Side-chain changes in a minibinder against a DsrE family protein

The target is a DsrE family protein from Acidithiobacillaceae: MQWTVLIRSVAGSESNPVLHALRTAIAALADDIQVKVFFLEAAVEVLRSGAQTAHAVHHDLLAEIRELGGEIHVIVLPNDAGDPFLPGVKIGNMATLVRSMKSSDQVISF

The starting design is a 64-residue minibinder: PTEPEKRLDQLFEKFLDAVEELPDPFVRNYYAYRFAMAYAEGNDAPAQAKIDALTVVYEELLQQ

The site centres on a target helix carrying the nonpolar Met94, Ala95, Leu97, Val98 and Met101, along with the positively charged Arg99 and Lys102. Around it lie strand residues such as Val107 and loops bearing Arg8, Glu41 and Leu77 to Asn79. The binder meets this surface with two helices.

All structures and outcomes here are computational predictions, not measurements. Each mutant is built on the running best and compared with it, beginning with the starting design.

1. Phe26Ser replaces a ring on the binder's second helix that rests against the target's Pro78 and Asn79. The model says this weakens the interface, so Phe26 stays. The mutant has no reliable pose, but serine is probably too small and polar to cover the proline as the ring does.

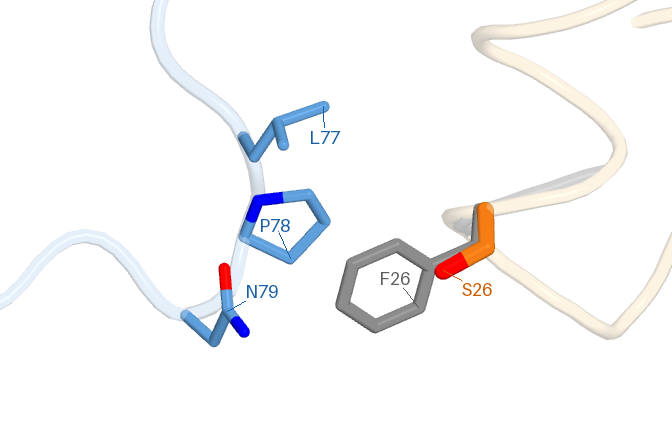
Phe26Ser laid onto the earlier pose near target Leu77, Pro78 and Asn79, with the old side chain gray, the new one orange and target residues blue. These views use one predicted model apiece and draw its polar contacts as dashes; the text goes by what most predictions agree on, which may be fewer bonds.

2. Phe12Gln changes a first-helix residue that lies against the target's Val98 and Lys102. Basically, it pushes predicted binding far downward, and it is dropped. The new contacts are uncertain, though a polar amide is presumably a poor substitute for a flat, nonpolar ring fitted against these side chains.

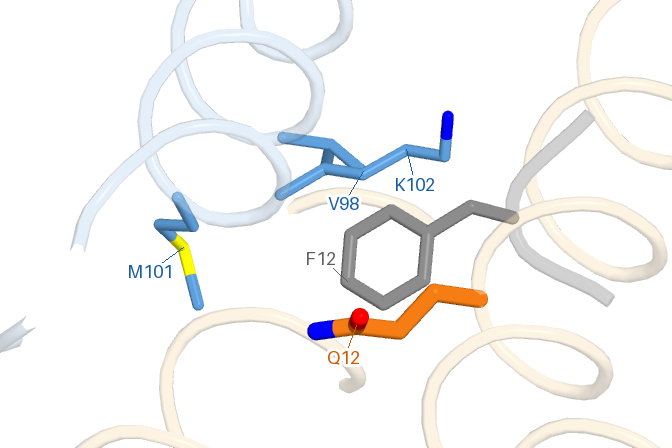
Phe12Gln beside target Val98, Met101 and Lys102.

3. Ala32Val enlarges a second-helix residue that touches the target's Met94. Introducing it lowers predicted affinity, so alanine remains. The model cannot place this mutant with confidence. There may be little room beyond a methyl group here, and valine's branched side chain also suits a helix less well.

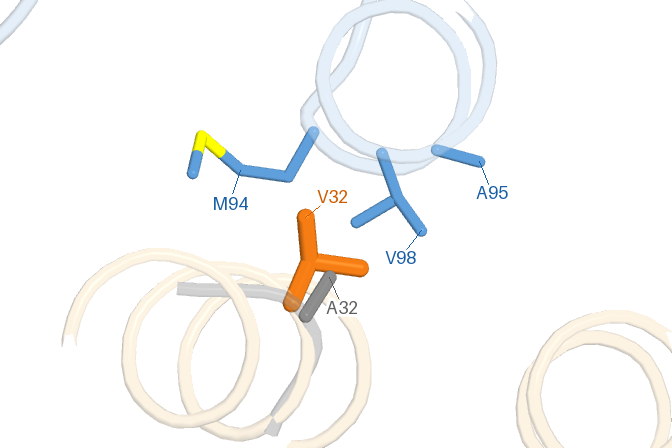
Ala32Val laid onto the earlier pose, with target Met94, Ala95 and Val98.

4. Asn29Asp and Met37Arg come together on the second helix, where Asn29 touches the target's Met94 and Met37 its Arg8. After these changes, the binder is expected to bind more loosely, and neither is kept. No dependable pose emerges. Putting a charge where methionine lies along Arg8 could be costly, but the two effects cannot be separated.

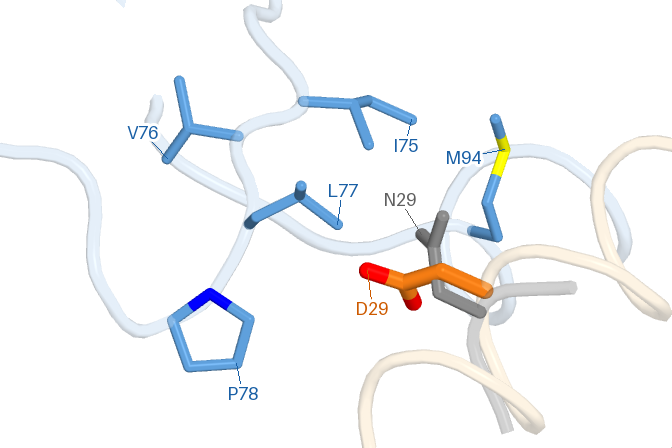
Asn29Asp near target Ile75 to Pro78 and Met94.

5. Asn29Glu gives the same neighbour of the target's Met94 a longer, acidic side chain. Predicted binding after this change is much stronger, and the mutant becomes the running best. Glu29 touches the target's Leu77, Pro78, Asn93 and Met94, and hydrogen bonds to the Met94 backbone. The extra length probably lets it reach the start of the target helix, where exposed backbone NH groups welcome a carboxylate.

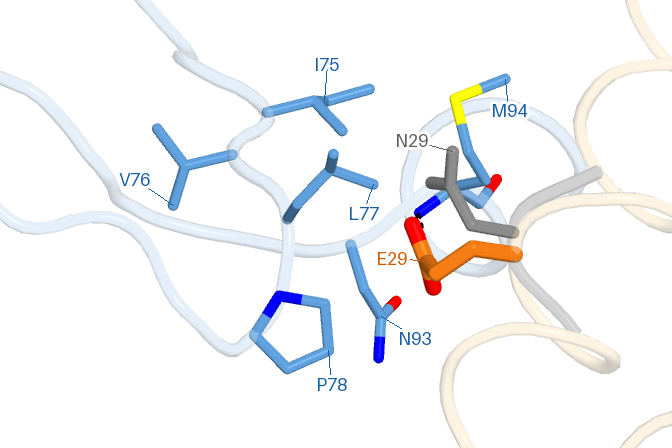
Asn29Glu among target Leu77, Pro78, Asn93 and Met94.

6. Met37Asp puts an acid in place of the methionine lying against the target's Arg8. Following this change, the target is predicted to be bound far less well than by the running best, so Met37 stays. The pose is unresolved. Opposite charges look attractive on paper, but the position may depend on a long, nonpolar side chain running alongside the arginine.

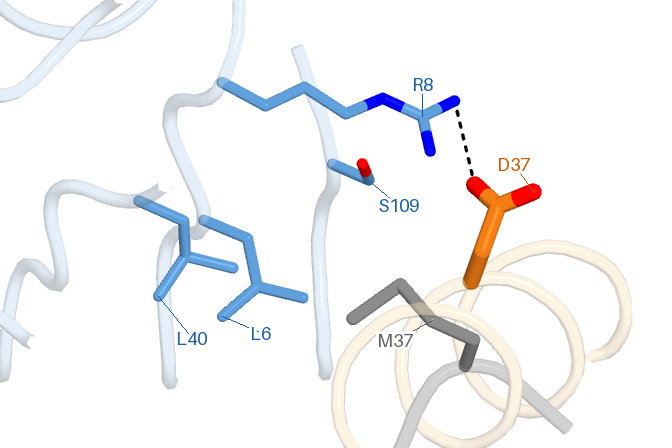
Met37Asp with target Leu6, Arg8, Leu40 and Ser109.

7. Phe12Trp enlarges the ring that, in the running best, contacts the target's Val98, Met101 and Lys102. The model says this greatly weakens the interface, and it is set aside. Without a trustworthy pose the cause is a guess, but tryptophan may be too bulky for the space phenylalanine fills.

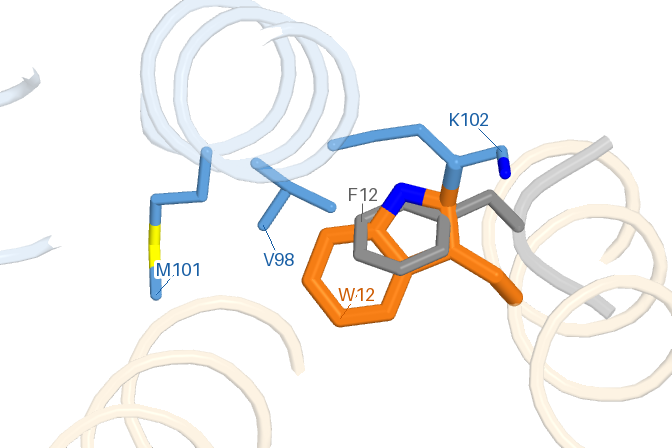
Phe12Trp beside target Val98, Met101 and Lys102.

8. Glu21Lys and Asn43Gln are made together. Glu21, on the first helix, has no lasting target contact, while Asn43, in a loop, hydrogen bonds to the backbone of the target's Val107. Basically, the pair pushes predicted binding upward, and both join the running best. Gln43 trades the hydrogen bond for packing against the target's Gln106 and Val107, and Lys21 has no steady partner. The new packing may help, as may the altered charge, so neither change gets sole credit.

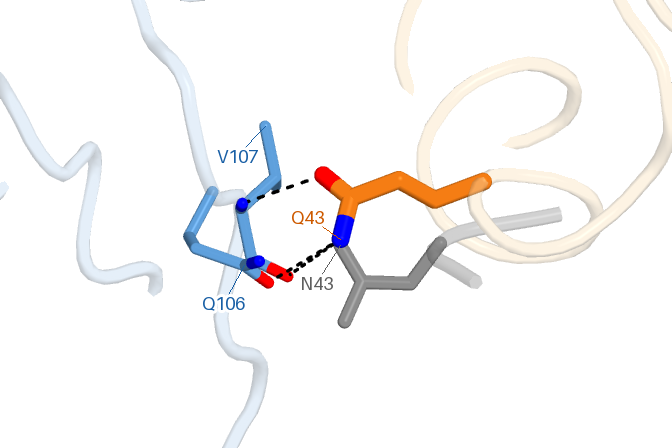
Asn43Gln next to target Gln106 and Val107.

9. Ala36Lys replaces a second-helix methyl group that sits against the target's Leu97 and Met101. Introducing it sharply reduces predicted affinity, and Ala36 is retained. The model finds no convincing placement, probably because a long, charged side chain is hard to bury in this nonpolar spot.

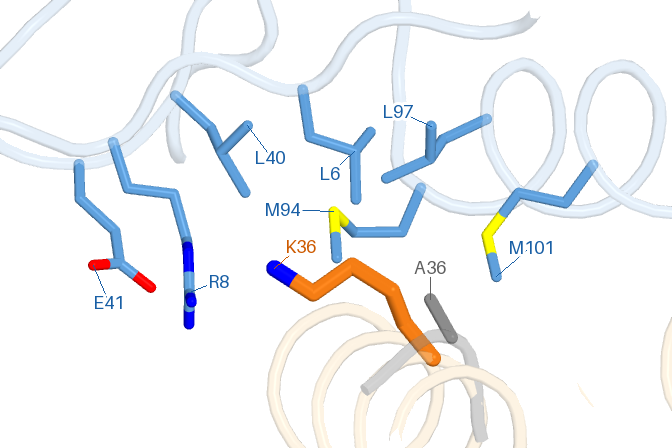
Ala36Lys with target residues including Arg8, Met94, Leu97 and Met101.

10. Glu20Gln neutralizes a first-helix residue that forms a salt bridge with the target's Arg99 in the starting design but only grazes it in the running best. After this change, the binder is expected to bind much more loosely, so Glu20 stays. Gln20 makes no lasting contact, and the binder's Glu29 loses touch with the target's Leu77. Lost attraction to Arg99 may contribute, though so faint a contact does not explain so large a drop.

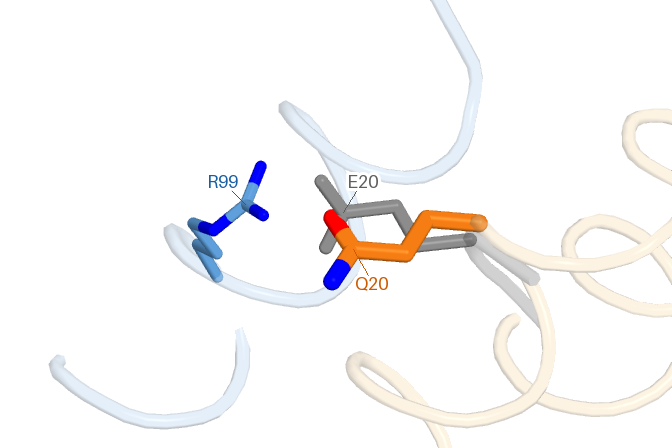
Glu20Gln near target Arg99.

11. Phe35Met swaps a second-helix ring resting on the target's Val98 for a flexible chain. Modelled binding after the change is much weaker, and the running best stands. The new contacts cannot be read with confidence. Since both residues are nonpolar, the ring's breadth and rigidity probably matter.

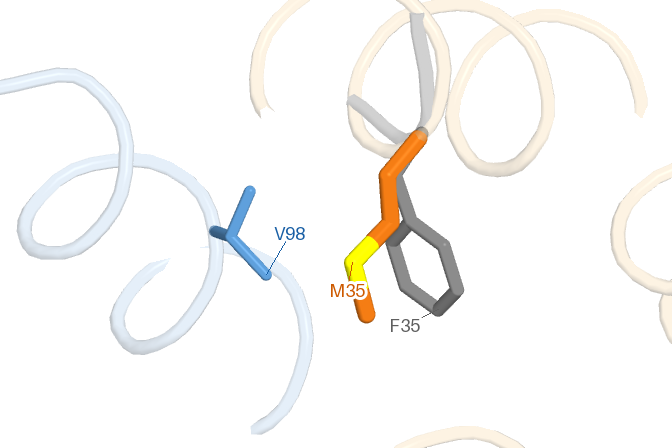
Phe35Met beside target Val98.

12. Glu29Phe and Ala32Gln alter two neighbours of the target's Met94. Glu29 also hydrogen bonds to its backbone and touches the target's Leu77 and Asn93. Following these changes, the target is predicted to be bound far less well than by the running best, and both are discarded. Phe29 contacts the target's Ile75, Leu77, Pro78 and Met94 without the hydrogen bond, and Gln32 meets Met94 and Ala95. Elsewhere, binder Leu16 leaves target Ala95, and binder Tyr33 loses its hydrogen bond to target Arg8. Lost hydrogen bonds, crowding at position 32, or both could be responsible.

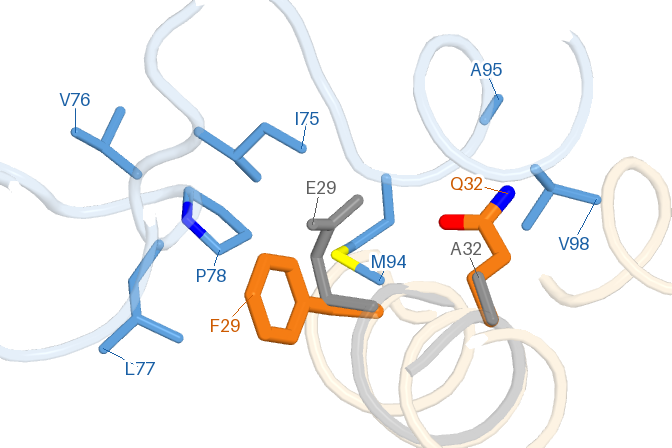
Glu29Phe and Ala32Gln with target Ile75 to Pro78, Met94, Ala95 and Val98.

13. Ala32Leu and Ala40Ile enlarge two second-helix alanines. The first touches the target's Met94, and the second just brushes its Leu6, Met101, Val107 and Ser109. The model says the pair weakens the interface, so both alanines remain. Leu32 reaches the target's Met94, Ala95 and Val98, and Ile40 settles against its Leu6 and Met101. However, the binder's Leu16, Pro25 and Glu29 lose contact with the target's Ala95, Pro78 and Asn93, respectively. Added bulk at either position may shift the binder away from these partners.

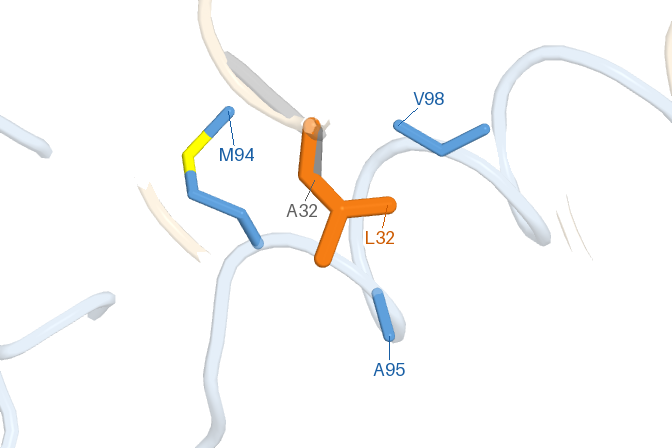
Ala32Leu beside target Met94, Ala95 and Val98.

14. Asp9Trp places a large ring on the first helix, where aspartate only skims the target's Lys102. Basically, predicted binding stays about level, and the change is not adopted. Trp9 does lie against Lys102, but that packing may merely offset the lost charge attraction.

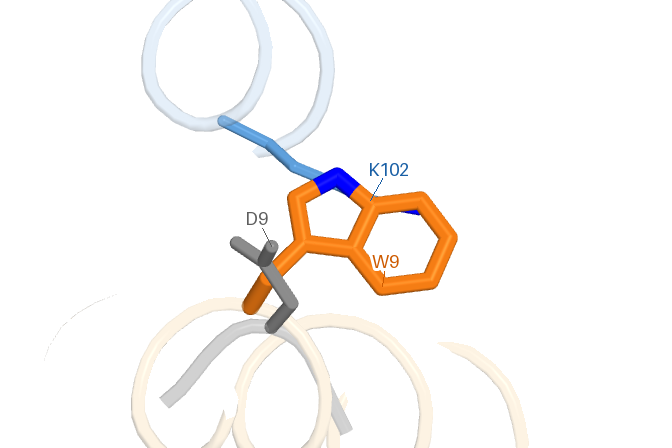
Asp9Trp near target Lys102.

15. Phe12Leu puts a smaller nonpolar residue in place of the ring spanning the target's Val98, Met101 and Lys102. Introducing it greatly decreases computed affinity, so Phe12 stays. Leu12 reaches only Lys102. Binder Pro25 also parts from target Pro78, and binder Tyr33 loses its hydrogen bond to target Arg8. Together with the glutamine and tryptophan mutants, this suggests the site needs phenylalanine's particular size and shape.

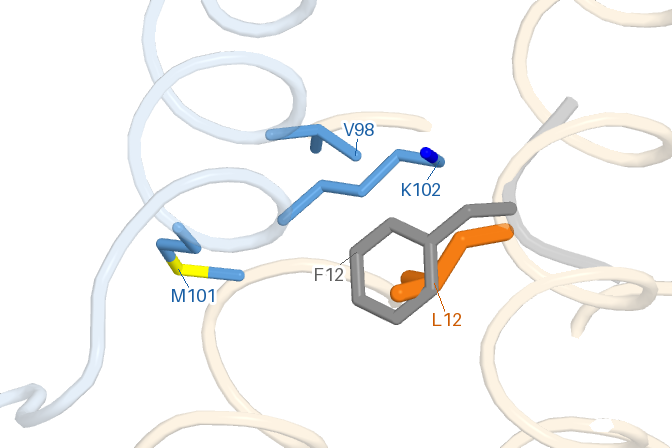
Phe12Leu beside target Val98, Met101 and Lys102.

16. Glu13Asp shortens a first-helix acid that both lies against the target's Lys102 and forms a salt bridge with it. After this change, the binder is expected to bind tighter, and the mutant becomes the running best. Asp13 gives up the packing but keeps the salt bridge, and the binder's Asp9 now forms its own with Lys102. The shorter side chain may hold the lysine where both acids can reach it.

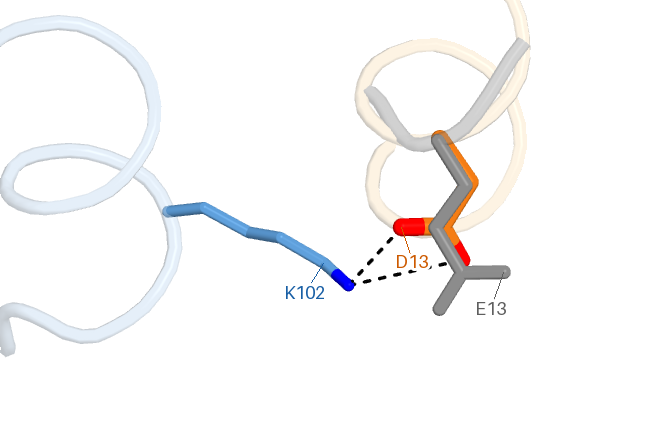
Glu13Asp near target Lys102.

The best design overall carries Glu13Asp, Glu21Lys, Asn29Glu and Asn43Gln. Its interface is confidently modelled, and it is predicted to bind far better than the starting design.

Its sequence is: PTEPEKRLDQLFDKFLDAVEKLPDPFVREYYAYRFAMAYAEGQDAPAQAKIDALTVVYEELLQQ

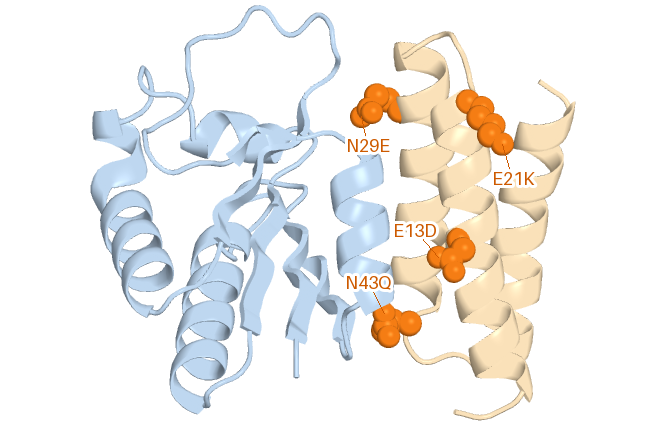
The whole final complex, with the target pale blue, the binder pale orange and the side chains that differ from the start as orange spheres.

Against this target, the predictions favor a closely fitted nonpolar core. The binder's Phe12 and Phe35 cover the target's Val98, its Phe26 rests on the target's Pro78, and its Met37 lies against the target's Arg8. Alanine suits binder positions 32 and 36, which face the target helix. The binder's Leu16, Pro25, Tyr33 and Tyr39 also line the interface, though no mutant tests them.

Around that core, the predictions favor well-placed acids on the binder: Glu29 at the backbone of the target's Met94, Glu20 by its Arg99, and Asp13 by its Lys102. Binder position 9 accepts either aspartate or tryptophan, and Lys21 and Gln43 are supported only as a pair. The models argue against replacing the interface phenylalanines, adding bulk at position 32, putting lysine at 36 or aspartate at 37, and neutralizing Glu20.